Engineer: The target is a colicin D immunity protein domain-containing protein from an unclassified Bradyrhizobium: MNPIDEIRGLLTKILREPSSRKETVKEFERYYGGIGTIARRSIGGDVLDILDDLVYDLAFYVPDPATRAQDPSYYGDERLVKEVDVALRLLSQAGIVVPLGQR

The starting nanobody, numbered sequentially along its chain: QVQLQESGGGSVQAGGSLKLSCAASGRKARGVVIGWFRQAPGQDREFVATIDLRGDTDYADSVKGRFTISRDNAKNTGYLQMNSLKPEDTAVYYCAALHGGGNRNEDTYDYWGQGTQVTVSS

The two are predicted to dock like this:
Amino acid sequence: MNPIDEIRGLLTKILREPSSRKETVKEFERYYGGIGTIARRSIGGDVLDILDDLVYDLAFYVPDPATRAQDPSYYGDERLVKEVDVALRLLSQAGIVVPLGQR
Amino acid sequence: QVQLQESGGGSVQAGGSLKLSCAASGRKARGVVIGWFRQAPGQDREFVATIDLRGDTDYADSVKGRFTISRDNAKNTGYLQMNSLKPEDTAVYYCAALHGGGNRNEDTYDYWGQGTQVTVSS
């Protein structure tokens, strides 16, 4: 499976499966942080920028309310869903700019 | 950019304790996963422990129950409390950091400290 499909699957699971959300965020972070140079080249620069920004922002996702209260930069599930939804929309728009005549 | 500075190494007798610190600084120092690795002479570098911003930890089996990793997110500083030290724990201890999820594979860490020596005598 190509890296974009795997990533889209993980991000979609974050939105659709609240019961495993924390673990799926960790799975995405580990997957994206561990992809190699060849896989990064296949993703493309615009998509890499979107994902790099998302991974950095996800580090501040803290589902535990007591820990979250320690820093105003930390956020919970409500903002996580918004950030992941935005990232998925941007990934779809990046795919749309590819010429439609290519199959 | 993230810079890492280890401190707290030294010599101790077997059964003793040491606490290592790893201070992270720089533009993207907030939000890093902090990891500890160690390398004894003639050995490959090995994973010791990792902690993410959320406080989730992982430990190598060889140190589980004896070592505790923690962090102070306000100071961007990680700590490794090492209890019940053995001569086999003698090594240079390296702090490492990455953006993303904690990982036992040293190749995923983008930033490294210079290392601090821990020596445990019999």

How does it sit?

Analyst: CDR1's R30 lies against target F60, forms a salt bridge with D71 and hydrogen-bonds to S73. In CDR2, L53 rests on target F60 and Y74, while R54 and D56 pair with target E29 and K26. Binder K28 and H99 lean on target Y56. All structures and outcomes here are computed, and none of these binders has been made or tested.

Engineer: What do R30N in CDR1 and G101R in CDR3 do?

Analyst: Computed binding drops sharply, leaving no reliable pose. Binder G101 sat beside target E29 and R30, where arginine may not fit, though this step cannot separate the changes.

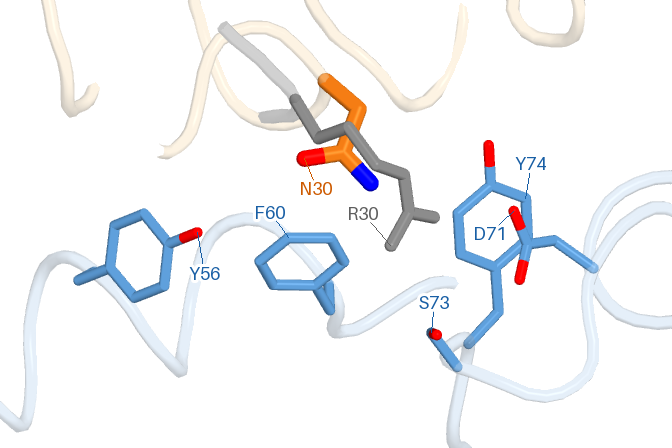
R30N overlaid on the earlier pose near target F60, D71 and S73, with the old side chain gray, the new orange and target residues blue. Only one of the repeated predictions is pictured each time, with dashes for its possible hydrogen bonds; some don't hold up in repeat predictions, and the text doesn't count them.

Engineer: And R30N with G55K in CDR2?

Analyst: Predicted binding is improved, making this the parent sequence. Binder N30 trades arginine's contacts for a hydrogen bond to target Y56, and binder K28 gains a salt bridge to target D53. Position 55 makes no steady contact either way. Since R30N is tolerated here, G101R probably caused the earlier drop.

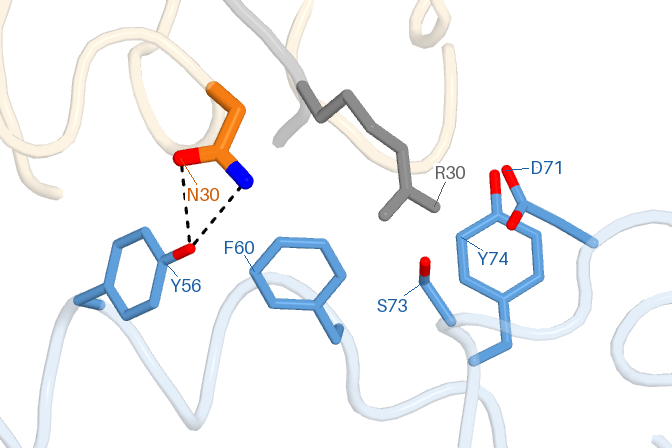
R30N with target Y56, F60 and D71.

Engineer: What about L53V and R54Q in CDR2?

Analyst: The pair is predicted to be neutral, so the parent sequence stays. Valine keeps leucine's contacts. Glutamine loses the salt bridge to target E29 but hydrogen-bonds to K22 and still reaches the target backbone, which may compensate.

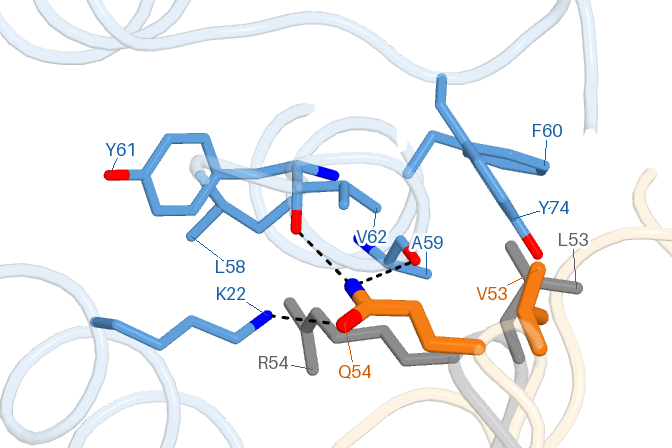
L53V and R54Q with target K22, A59, F60 and Y61.

Engineer: L98F and G102R, both in CDR3?

Analyst: They underperform in silico. Phenylalanine adds packing against target G33, but arginine lands near target K26, and repulsion between those positive charges may outweigh it.

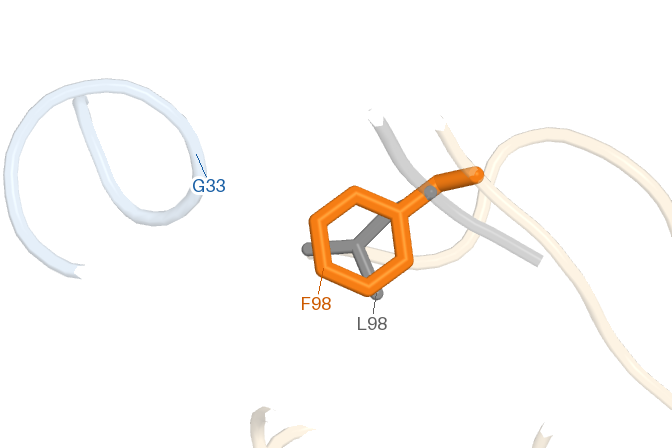
L98F with target G33.

Engineer: How do D52T in CDR2 and G101K fare?

Analyst: They are expected to hurt badly, and no dependable pose emerges. Binder D52 only grazed target K26, whereas G101 made a backbone-to-backbone hydrogen bond with target E29. So close an approach may require glycine.

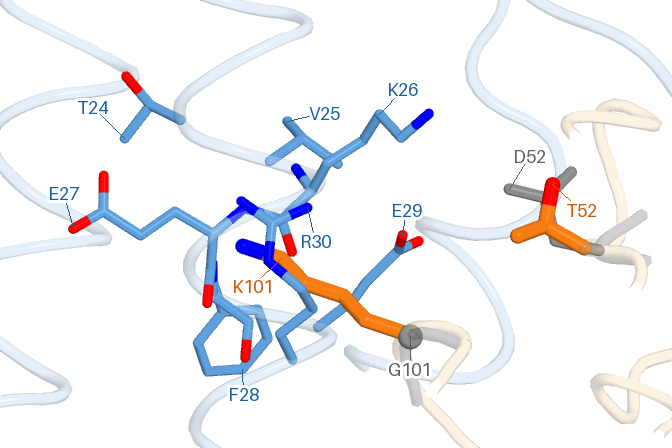
D52T and G101K overlaid on the earlier pose near target K26, E29 and R30.

Engineer: Suppose N30R restores the arginine, alongside G101W.

Analyst: Computed binding falls steeply, again without a credible pose. The parent sequence's hydrogen bonds to target Y56 and E29 are both at stake. Three large replacements for binder G101 now share this result, suggesting crowding, although none came alone.

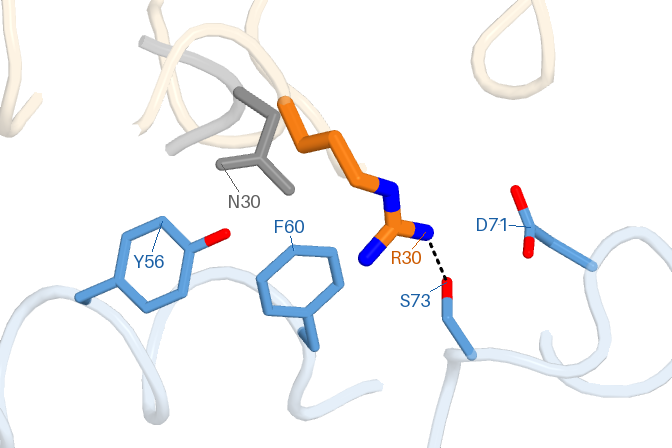
N30R with target Y56, F60 and D71.

Engineer: What happens with D56Q in CDR2 and G100H in CDR3?

Analyst: They are predicted to be strongly deleterious, and the pose is uncertain. Glutamine lacks the charge that paired with target K26, and histidine adds bulk where glycine skimmed target E29, G33 and V55. Either could be responsible.

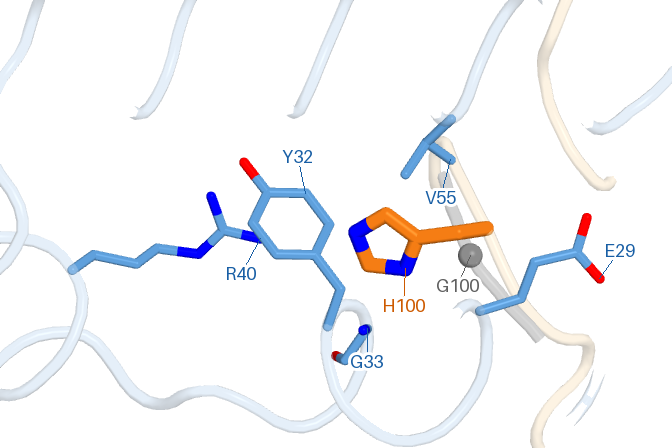
G100H with target E29, G33 and V55.

Engineer: G31F in CDR1 with L53I?

Analyst: Computed binding goes up substantially, and both join the parent sequence. Isoleucine keeps target A59 and F60 and adds Y56, so its branched shape may suit this hydrophobic patch. Binder F31 only brushes target Y56, while binder N30 gains a hydrogen bond to target D53. The credit cannot be divided.

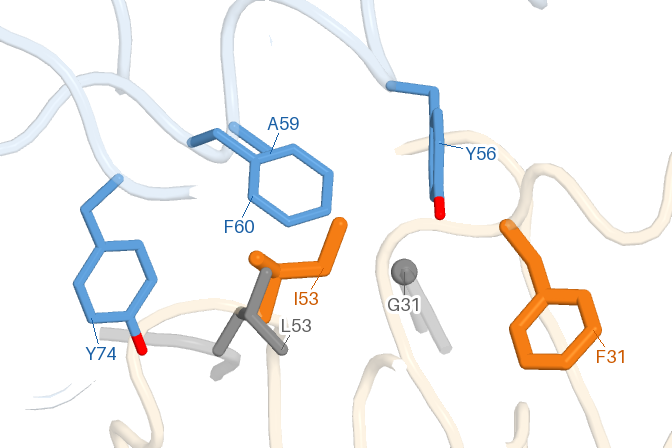
G31F and L53I with target Y56, A59 and F60.

Engineer: What do N30L and G100L give?

Analyst: Predicted binding is greatly reduced. Leucine at 30 cannot keep the hydrogen bond to target D53. Leucine at 100 presses on target D52 and V55, but the pose shifts and binder K28 loses its salt bridge. The added bulk may displace the nanobody.

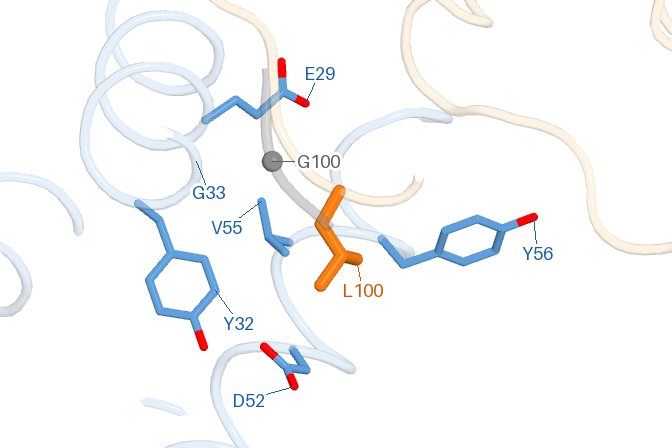
G100L with target D52, V55 and Y56.

Engineer: And D107N with Y109L, further along CDR3?

Analyst: They underperform badly in silico. Neither new residue holds a steady contact. Binder Y109's backbone hydrogen bond to target T37 disappears, as do binder T108's contacts with target G36 and R40. The original side chains may support the loop's shape.

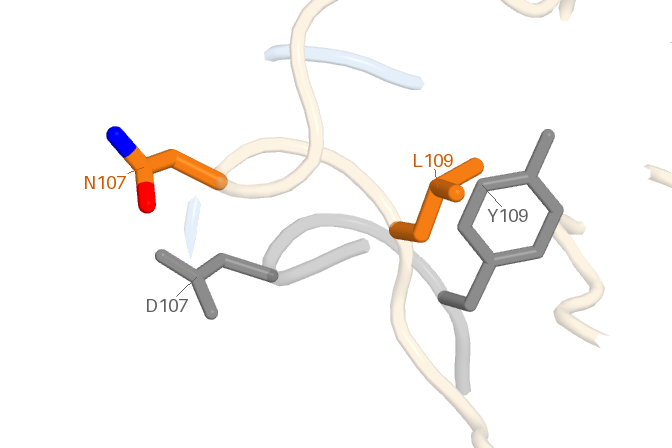
D107N and Y109L, with no target residue close enough to draw.

Engineer: How about I53P, with N103Q in CDR3?

Analyst: This step is expected to help, and it becomes the parent sequence. Proline gives up target Y56 but keeps A59, F60 and the backbone hydrogen bond to Y74. The longer glutamine settles against target G33 and G34, and both it and binder G102 now hydrogen-bond to target R30. Better CDR3 anchoring is a plausible cause, though neither change is isolated.

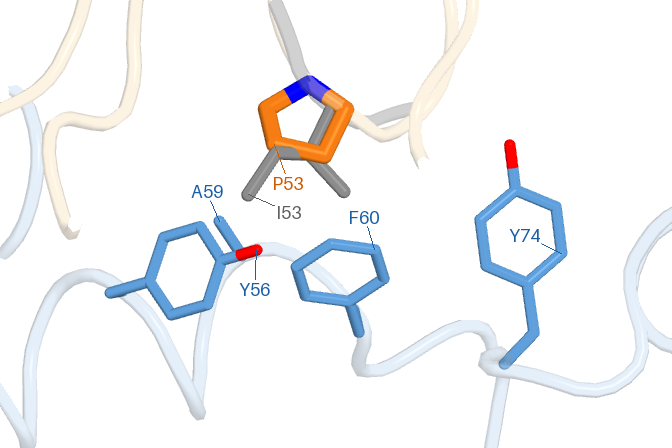
I53P with target A59, F60 and Y74.

Engineer: What follows from D56T and L98F?

Analyst: Computed binding goes down heavily. Threonine cannot maintain the salt bridge to target K26, and phenylalanine now loses the packing that leucine had on target G33.

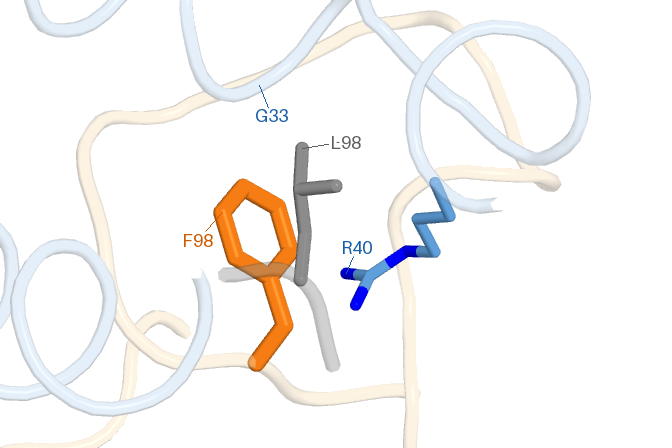
L98F with target G33 and R40.

Engineer: H99V and D110T in CDR3?

Analyst: They are expected to hurt considerably. Valine leaves target R40 for V55 and Y56 while keeping D52. Threonine loses aspartate's salt bridge to target R40 and hydrogen bond to T37. The new hydrophobic contacts apparently cannot replace the polar ones.

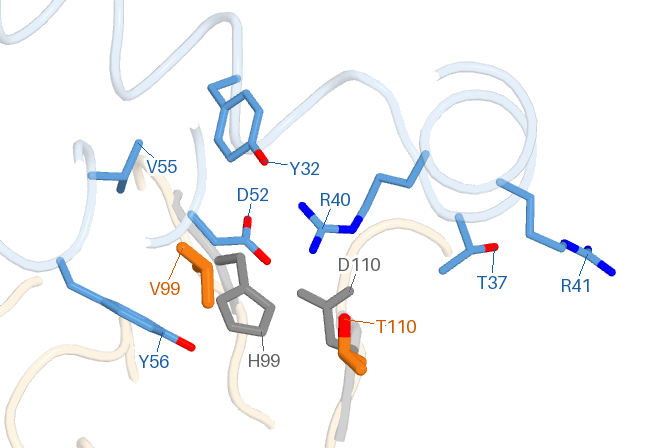
H99V and D110T with target T37, R40, D52 and V55.

Engineer: What about the conservative changes D56N and D110E?

Analyst: Predicted binding is much reduced. Uncharged asparagine lets go of target K26. Glutamate still pairs with target R40, but loses T37 and comes near the negative target D52. Charge seems to matter at 56, and length perhaps at 110.

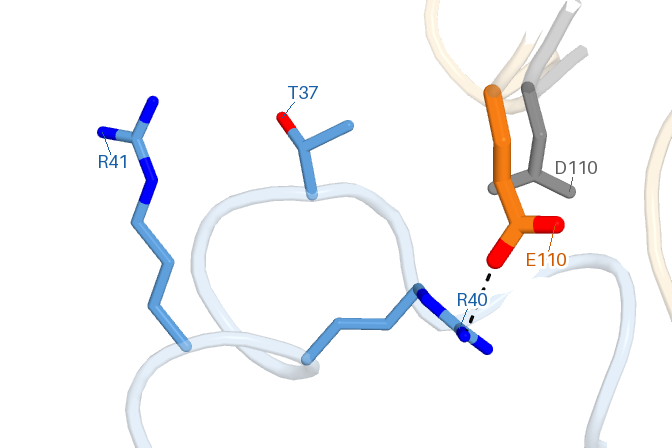
D110E with target T37, R40 and R41.

Engineer: A29L in CDR1 with G102Y?

Analyst: The pair is predicted to be highly deleterious. Leucine, like alanine, hardly reaches target Y56. Tyrosine loses glycine's backbone hydrogen bond to target R30, and binder T108 loses several contacts, suggesting a disturbed CDR3.

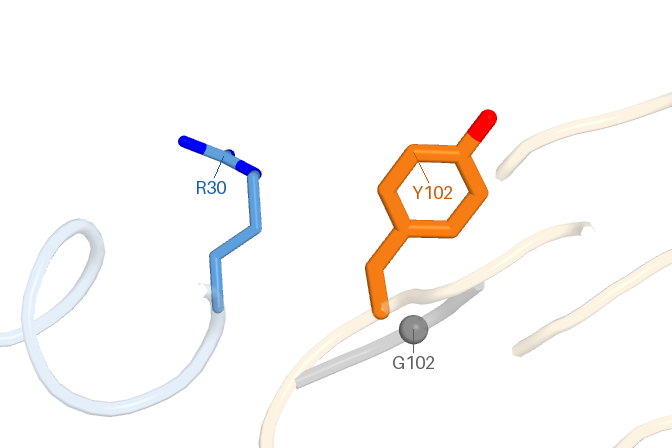
G102Y with target R30.

Engineer: And A29F with G100E?

Analyst: Computed binding plunges, with no trustworthy pose to inspect. Binder A29 had little contact to lose. Glutamate brings bulk and negative charge beside target E29, and the histidine and leucine results also hint that position 100 lacks room.

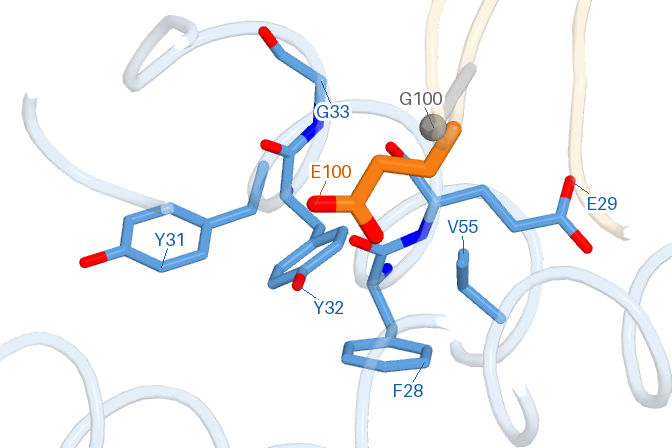
G100E overlaid on the earlier pose near target E29, G33 and V55.

Engineer: Which design is best overall?

Analyst: The one carrying R30N, G31F, L53P, G55K and N103Q, which far outperforms the start in silico and has a confidently predicted interface: QVQLQESGGGSVQAGGSLKLSCAASGRKANFVVIGWFRQAPGQDREFVATIDPRKDTDYADSVKGRFTISRDNAKNTGYLQMNSLKPEDTAVYYCAALHGGGQRNEDTYDYWGQGTQVTVSS

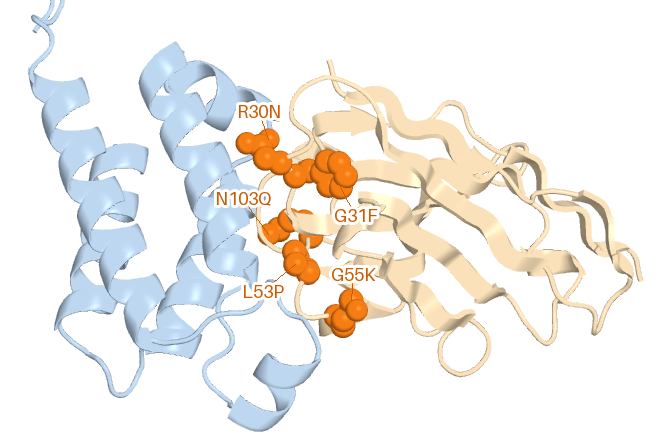
The final complex, target pale blue and binder pale orange, with side chains that differ from the start as orange spheres.

Engineer: What does this target want from a binder?

Analyst: With the caveat that changes always came in pairs, the predictions favor a compact nonpolar residue at binder 53, against target A59 and F60, and asparagine at 30, by target D53 and Y56. Around them they favor complementary charges: binder K28 to target D53, D56 to target K26, and D110 to target R40. Binder 54 can be arginine or glutamine, both reaching the target backbone.

In CDR3, they favor glycines at 100 to 102, lying close along the target helix, glutamine at 103, and the existing residues at 107 to 110 around target T37 and R40. They argue against enlarging those glycines, neutralizing D56, replacing D110, or putting a positive charge near target K26.